A phenylalanine, set in a loop among asparagines and lysines, is the most distinctive residue of the site studied here. It belongs to the target, an outer membrane protein beta-barrel domain-containing protein from the Bacteroidota/Chlorobiota group. Every structure and binding outcome below is a computational prediction, not a measurement.

Target sequence: MTKKFITVLFLIILGSSSAFSQKLNVGLKVGSNFATQKLSSIQGVESIAGYHIGGFVYFKLPFLFGIQVEGQYSTQGSEFQVNQIINKNNLSYLNIPILIRNDFGPFNFHFGPQFGLLTDAKLSVNGVKNNFKNQLLDRDFSFVAGLGVRLPENLGLTLRYVKGLSNISDTNILNAETKNTMFQISLKYSIIKWGKKKKDK

Starting nanobody: QVQLVESGGGLVQAGGSLRLSCAASGYISSINFTGWYRQAPGKERELVAGIFSNGGKTYYADSVKGRFTISRDNAKNTVYLQMNSLKPEDTAVYYCAALGVLLPYELYWGQGTQVTVSS

This is the structural model for those sequences.
Amino acid sequence: MTKKFITVLFLIILGSSSAFSQKLNVGLKVGSNFATQKLSSIQGVESIAGYHIGGFVYFKLPFLFGIQVEGQYSTQGSEFQVNQIINKNNLSYLNIPILIRNDFGPFNFHFGPQFGLLTDAKLSVNGVKNNFKNQLLDRDFSFVAGLGVRLPENLGLTLRYVKGLSNISDTNILNAETKNTMFQISLKYSIIKWGKKKKDK
Amino acid sequence: QVQLVESGGGLVQAGGSLRLSCAASGYISSINFTGWYRQAPGKERELVAGIFSNGGKTYYADSVKGRFTISRDNAKNTVYLQMNSLKPEDTAVYYCAALGVLLPYELYWGQGTQVTVSS
């Protein structure tokens, strides 16, 4: 089956979805992360500020829900201080949320899995930085739940909780389990809107 | 768990040298950074020198640069602090501590070893 045939078939599927009152929305998103990490045996880990930038694709489906797929570059990690020594873990991920989204008027609720690929990891001890990516697992699996509101001018605001479900430490090297967690605030901007959808369905 | 045992402290004349050792045992594969800290009477504990296990990068406080050298023997799981040109202000209890990227939250300290530099 040629790439042209697959492309044509994909376009036919997208075009035919208008019979289900579908809506396609493509855009960008950017925002702030308030990230921390849960460790199996330790208390007092502080959050760090980070950011994310990326894009989203939203397909409205029948029965008052849709699917939103995103790609984000995300900076996250944690910080703690013991005896006035500041230790900071800085991790960078490529995150791919795949979300079910329910719209009610200008508001939405969304949830689903998120798959992360670790792109960088650095430990900072009193300003000295060292790369420790090779001591971490490359993959991060999370659950996402969040709320959004549509704003004028193709804008949107999103509040999202991301709970890591998988251990990110290499247990052959590190004797502890660690899971990422973060809170995100995002500004979204819709670039493409195609195949309009009835809002009250 | 990680256990740390320091040795090598003592009394020395100004300008002299000492070599501190920090031997680690237990679950040592989790250690990413080993640091030497010191605490003089009435002062807060400060990081003097440290070494990352991955890549061997080092840290030195400004007060000890050029005089102190940190090194690691991975076969013995031991970190050394070579202290040269010692000054009376280097007098303190020296502590070894071990940290990890995702495990620094279980900070492990040794018992401390006294270094006294007389004028």

Numbering runs sequentially along each chain and follows no antibody scheme. All substitutions are in the nanobody, and each variant is compared with the reference, the best design so far. The starting design has no reliable pose on the target.

Phenylalanine 33 to proline in CDR1, with valine 101 to alanine in CDR3, is predicted to be damaging. Neither design docks convincingly, so contacts cannot explain the difference.

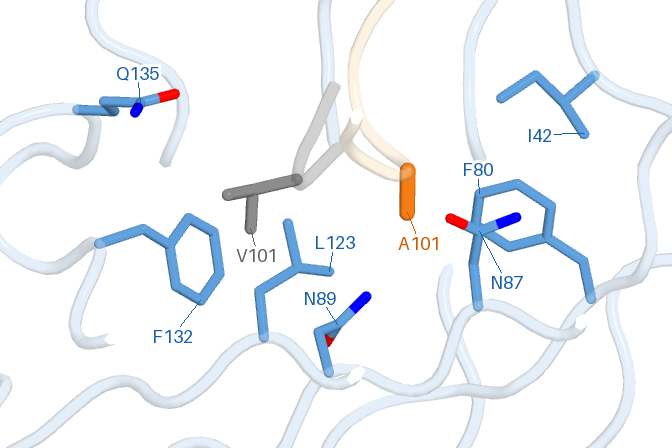
Valine 101 to alanine near target Phe80, Leu123 and Phe132, with the old side chain gray, the new one orange and target residues blue. The close-ups each come from a single predicted structure, whose polar contacts are dashed; the text follows the consensus of the predictions, so the two can differ.

With asparagine 54 to glutamine in CDR2 and glycine 100 to valine in CDR3, the modelled interaction gets stronger. A defined pose emerges: Gln54 makes a backbone hydrogen bond with target Asn130 and also bonds to Asn134, while Val100 grazes target Leu174. The longer amide may reach this polar loop better, though valine could also help by stiffening CDR3. This variant becomes the reference.

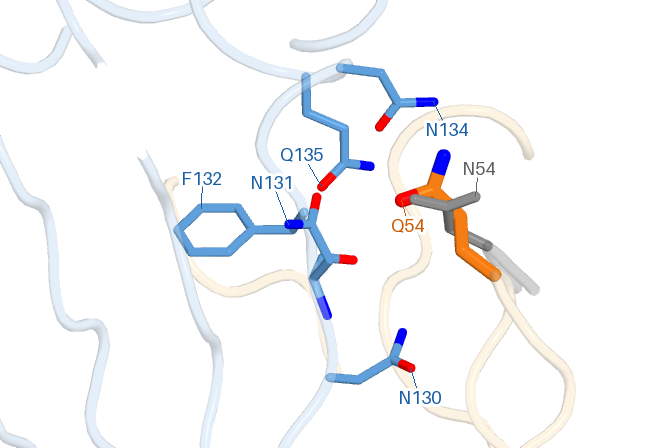
Asparagine 54 to glutamine beside target Asn130 and Asn134.

Serine 30 to leucine in CDR1, with leucine 102 to tyrosine in CDR3, is predicted to be tolerated, with no real gain. Leu30 rests on target Leu174, which serine only brushed. Leu102 lay against target Leu136, Ser169 and Leu174; tyrosine trades Leu174 for neighbors including Phe132 and hydrogen-bonds to Gln37 and Asn89. Binder Leu103 loses target Ala176, perhaps offsetting these additions. The reference stays.

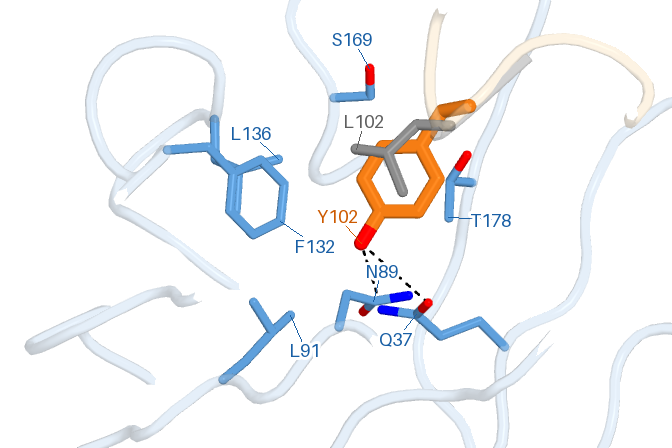
Leucine 102 to tyrosine among target Gln37, Asn89 and Phe132.

Glycine 55 to glutamate in CDR2, with valine 101 to proline, underperforms badly in silico. Gly55 had no lasting contact, but Val101 nestled against target Phe80, Asn89 and Leu123, and the pose now becomes uncertain. Proline may bend CDR3 away from that largely hydrophobic patch.

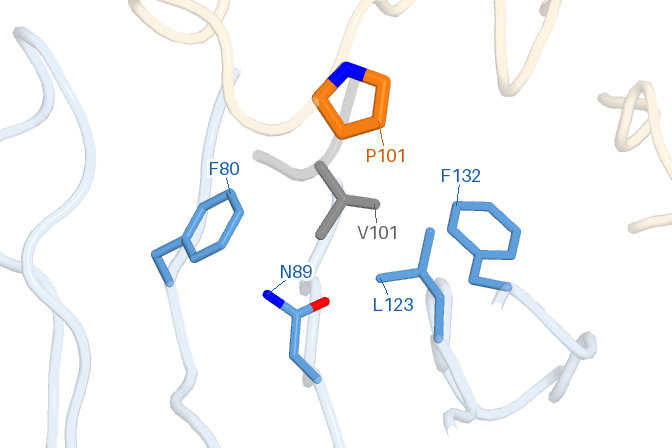
Valine 101 to proline near target Phe80, Asn89 and Leu123.

Returning glutamine 54 to asparagine while changing valine 100 to leucine is expected to hurt severely. No dependable pose remains to preserve the bonds to target Asn130 and Asn134 or the light touch on Leu174. Either the shorter amide or the bulkier leucine could be responsible.

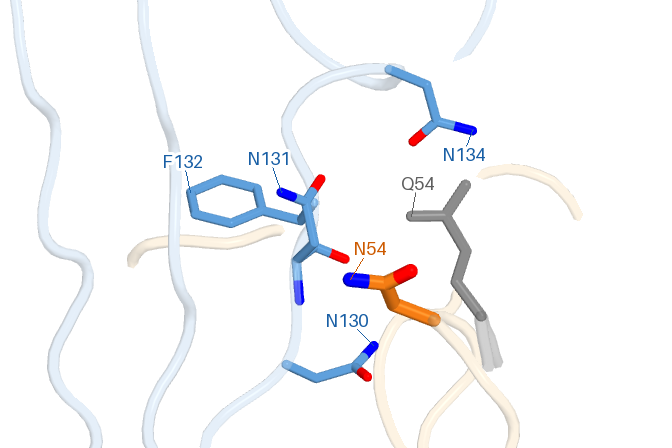
Glutamine 54 to asparagine, overlaid on the earlier pose, near target Asn130 and Asn134.

The modelled interaction gets weaker with serine 30 to glutamate and leucine 99 to asparagine. Ser30 skirted target Gln135, Ile173 and Leu174, and Leu99, in CDR3, skirted Phe80, Asn87, Leu123 and Val125. The variant has no clear placement, possibly because these mostly greasy surroundings offer little to a charge or an amide.

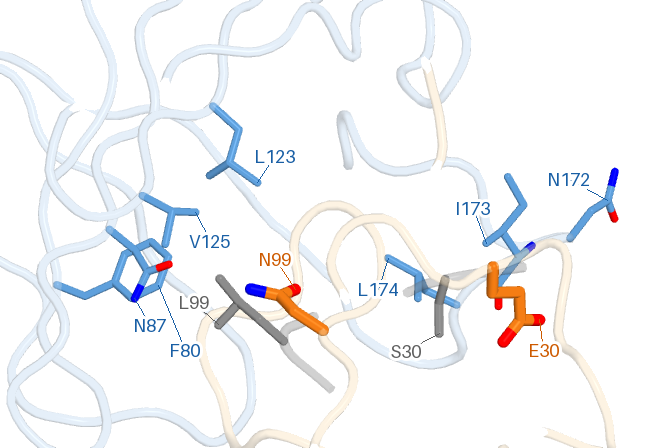
Serine 30 to glutamate and leucine 99 to asparagine, with target Phe80, Leu123, Ile173 and Leu174.

Isoleucine 31 to phenylalanine in CDR1, with leucine 103 to alanine in CDR3, underperforms in silico. Ile31 just reached target Gln135 and Leu103 covered Ala176, whereas the variant cannot be placed reliably. The ring may crowd the edge of the site, or alanine may be too short.

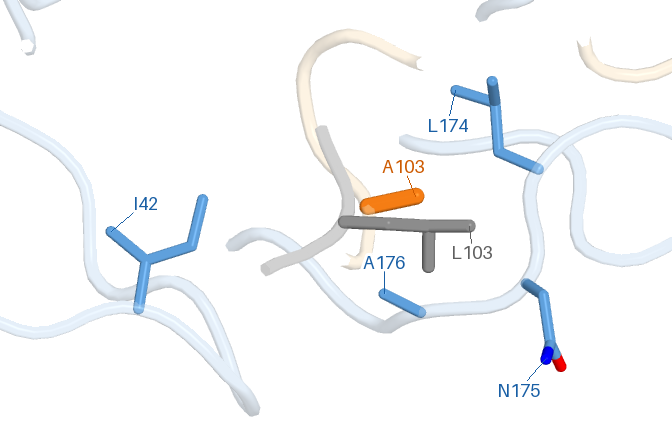
Leucine 103 to alanine near target Leu174 and Ala176.

Glutamine 54 to asparagine, paired with leucine 102 to isoleucine, is predicted to be damaging, and the pose is lost. Asparagine again replaces the amide that reached target Asn130 and Asn134. Isoleucine, branching closer to the backbone, may also fit less well than leucine against target Leu136, Ser169 and Leu174.

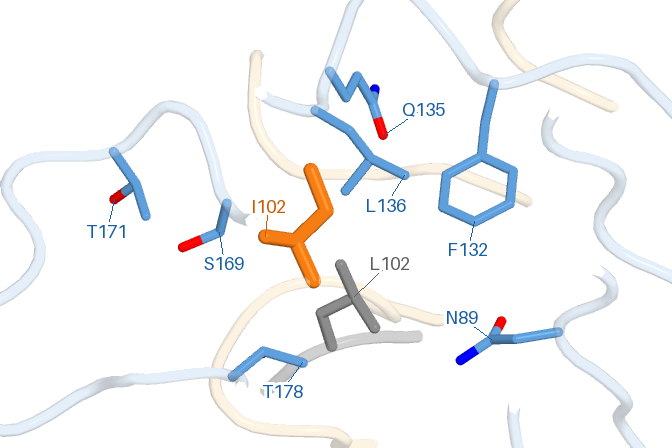
Leucine 102 to isoleucine near target Phe132, Leu136 and Ser169.

For isoleucine 31 to threonine with phenylalanine 52 to tryptophan, the modelled interaction gets much weaker. Ile31 was marginal at target Gln135, but Phe52, in CDR2, lay across target Leu123, Val125, Val128 and Asn130. The variant finds no settled position, suggesting that tryptophan may be too large there.

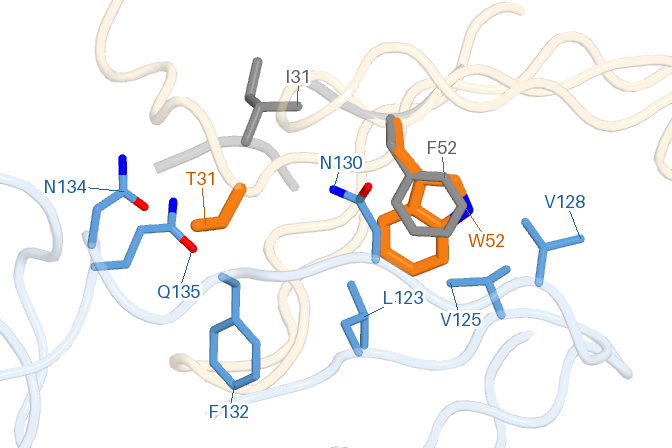
Phenylalanine 52 to tryptophan and isoleucine 31 to threonine, overlaid on the earlier pose, with target Val125, Val128 and Gln135.

Serine 30 to methionine, with threonine 58 to tyrosine in CDR2, is expected to hurt greatly. Ser30 was at the fringe of target Ile173 and Leu174, and Thr58 scarcely met Val128. Such slight contacts do not explain why the pose disappears.

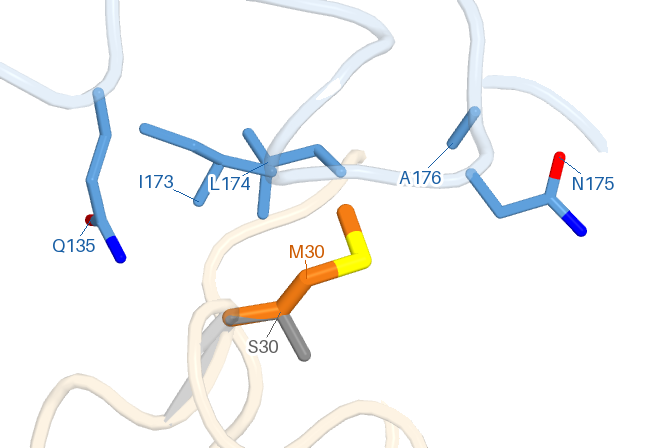
Serine 30 to methionine, overlaid on the earlier pose, near target Ile173 and Leu174.

Phenylalanine 33 to aspartate, with lysine 57 to glutamate in CDR2, is predicted to be highly damaging. Phe33 leaned on target Val125, and Lys57 hydrogen-bonded to the backbone of target Lys129. No credible complex forms with the acids, plausibly because a carboxylate suits neither a hydrophobic contact nor a backbone carbonyl.

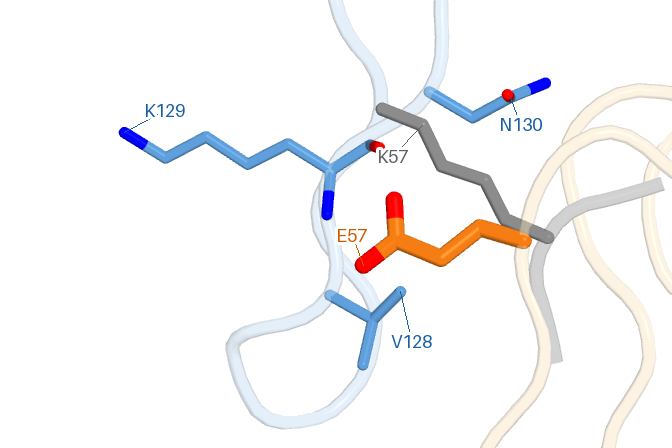
Lysine 57 to glutamate, overlaid on the earlier pose, beside target Val128 and Lys129.

Leucine 102 to tyrosine, with leucine 103 to glutamine, outperforms the reference by a wide margin in silico and replaces it. Tyr102 again bonds to target Gln37 and Asn89, keeping leucine's contacts with Leu136 and Leu174 and adding Leu39, Phe132 and Thr178. Gln103 exchanges packing on target Ala176 for a hydrogen bond to the Asn175 backbone. In the binder framework, Tyr37 and Arg45 gain hydrogen bonds to target Asn83 and Gln84, and Lys57 in CDR2 settles on Val128. Since tyrosine brought no gain alongside Leu30, the benefit may depend on this pairing.

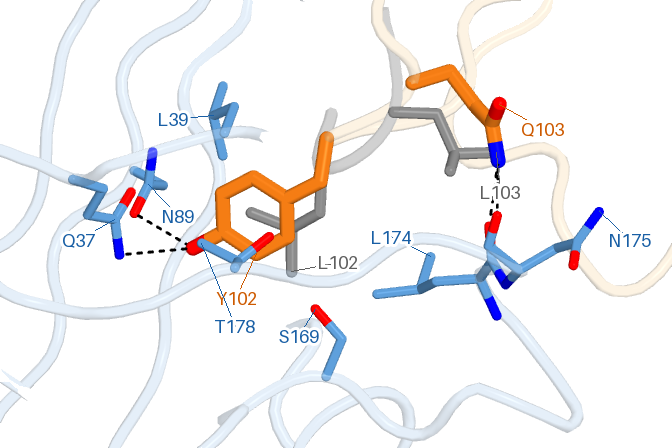
Leucine 102 to tyrosine and leucine 103 to glutamine, with target Gln37, Asn89 and Asn175.

Glycine 55 to glutamate and valine 101 to proline, applied to this new reference, make the modelled interaction far weaker. Here Gly55 grazed target Asn130, and Val101 sat on Phe132 and Leu174. The pose again dissolves, consistent with proline distorting CDR3, although glutamate accompanies it both times.

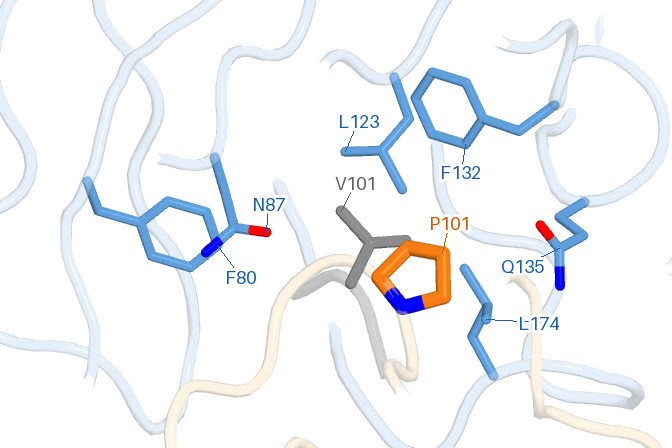
Valine 101 to proline near target Phe132 and Leu174.

Combining glutamine 54 to asparagine with glycine 55 to glutamate underperforms sharply in silico. Both positions faced target Asn130, and the variant has no trustworthy pose. Every return to Asn54 has fared poorly, which points to amide length, though it is never changed alone.

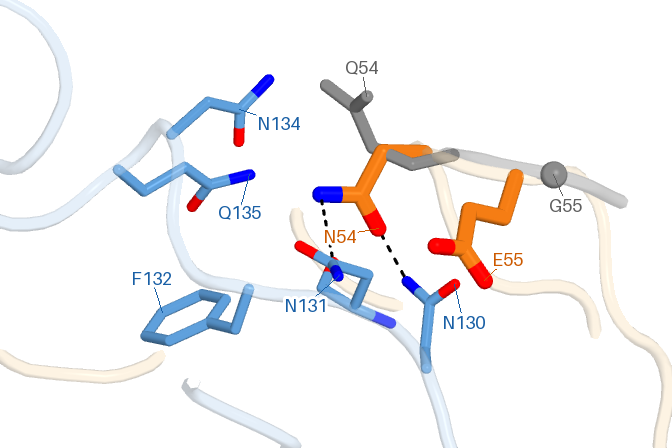
Glutamine 54 to asparagine and glycine 55 to glutamate beside target Asn130 and Asn134.

Asparagine 32 to leucine in CDR1, with glycine 55 to glutamate, is predicted to be advantageous, and this variant becomes the reference. The pose shifts. Asn32 touched target Leu123 and bonded to Gln135, whereas Leu32 lies against Asn130; Glu55 has no persistent partner. Binder Tyr37, Leu47 and Phe52 gain packing on target Asn83, Gln84 and Asn126, respectively, while Phe33 leaves Val125, Tyr37 leaves Ile85 and Phe52 leaves Leu123. The gain may come from this reseating. Glutamate is evidently acceptable here, which casts more suspicion on its earlier companions, Pro101 and Asn54.

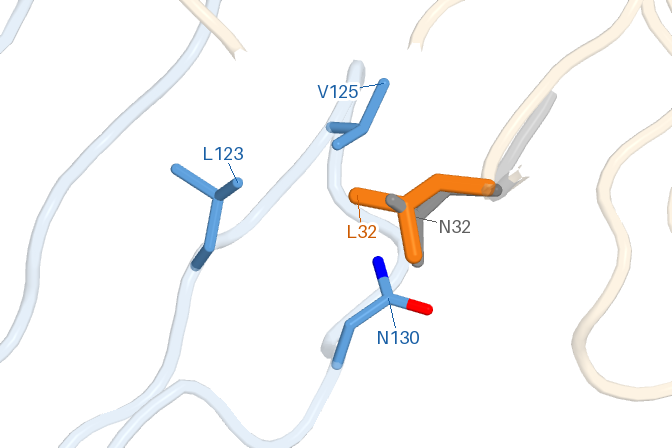
Asparagine 32 to leucine, with the old binder overlaid on the new pose, near target Leu123, Val125 and Asn130.

Phenylalanine 52 to tyrosine, with proline 104 to phenylalanine in CDR3, is expected to hurt substantially. Tyr52 retains target Val125, Asn126 and Val128 and adds a hydrogen bond to Asn126. Phe104 keeps target Phe132 and reaches Phe80 and Leu174, but gives up proline's packing on Leu123 and its backbone hydrogen bond to Asn87. Binder Leu107 gains target Ile85. Losing proline's rigidity and anchoring may outweigh all these new contacts.

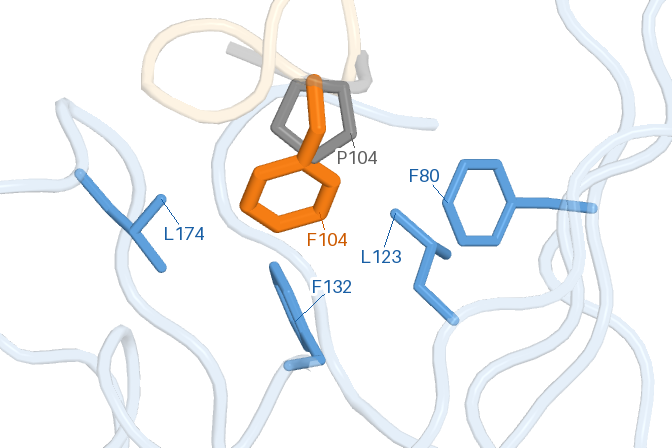
Proline 104 to phenylalanine among target Phe80, Leu123, Phe132 and Leu174.

With valine 101 to threonine and tyrosine 105 to arginine, both in CDR3, the modelled interaction weakens markedly. Thr101 only skims target Phe132 and Gln135, where valine sat snugly. Arg105 keeps tyrosine's contacts with target Leu39, Ile42 and Phe80 but loses Ala176, and likely pays for bringing a charge into a hydrophobic patch. The pose shifts, separating binder Leu32, Leu47 and Phe52 from target Asn130, Gln84 and Asn126.

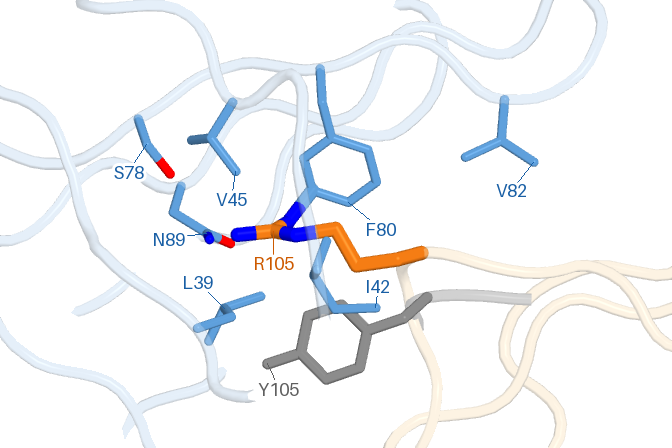
Tyrosine 105 to arginine among target Leu39, Ile42 and Phe80.

The best design overall carries Leu32, Gln54, Glu55, Val100, Tyr102 and Gln103. It far outperforms the starting nanobody in silico, with a moderately confident predicted interface.

Final nanobody: QVQLVESGGGLVQAGGSLRLSCAASGYISSILFTGWYRQAPGKERELVAGIFSQEGKTYYADSVKGRFTISRDNAKNTVYLQMNSLKPEDTAVYYCAALVVYQPYELYWGQGTQVTVSS

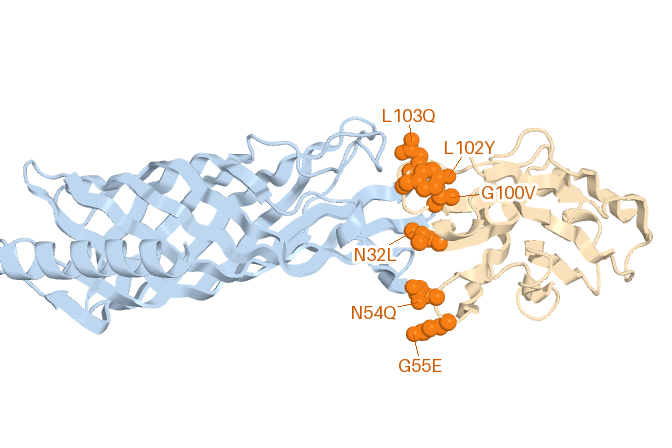
The final complex, with the target pale blue, the binder pale orange and side chains that differ from the start as orange spheres.

The predictions favor a largely hydrophobic CDR3 against this target. Val101 and Pro104 share target Phe132, with the proline also covering Leu123 and making a backbone hydrogen bond to Asn87. Tyr105 lays its ring on target Leu39, Ile42, Phe80 and Ala176, while Leu99 meets Val125 and Leu107 meets Val82. Around this core, the models favor phenylalanine at 52 on target Val125 and Val128, phenylalanine at 33 on Ile85 and leucine at 32 on Asn130. Framework Tyr37 and Leu47 hold target Asn83 and Gln84 through packing and backbone hydrogen bonds.

Glutamine at 54 and the Tyr102–Gln103 pair are also favored, although their earlier hydrogen bonds are not evident in the final pose, where Gln54 rests on target Val128. The predictions argue against proline at 101, shortening the amide at 54, enlarging 52 or 104, and putting charged or polar side chains at 33, 99, 101 or 105. Because substitutions always came in pairs, each of these preferences remains an inference.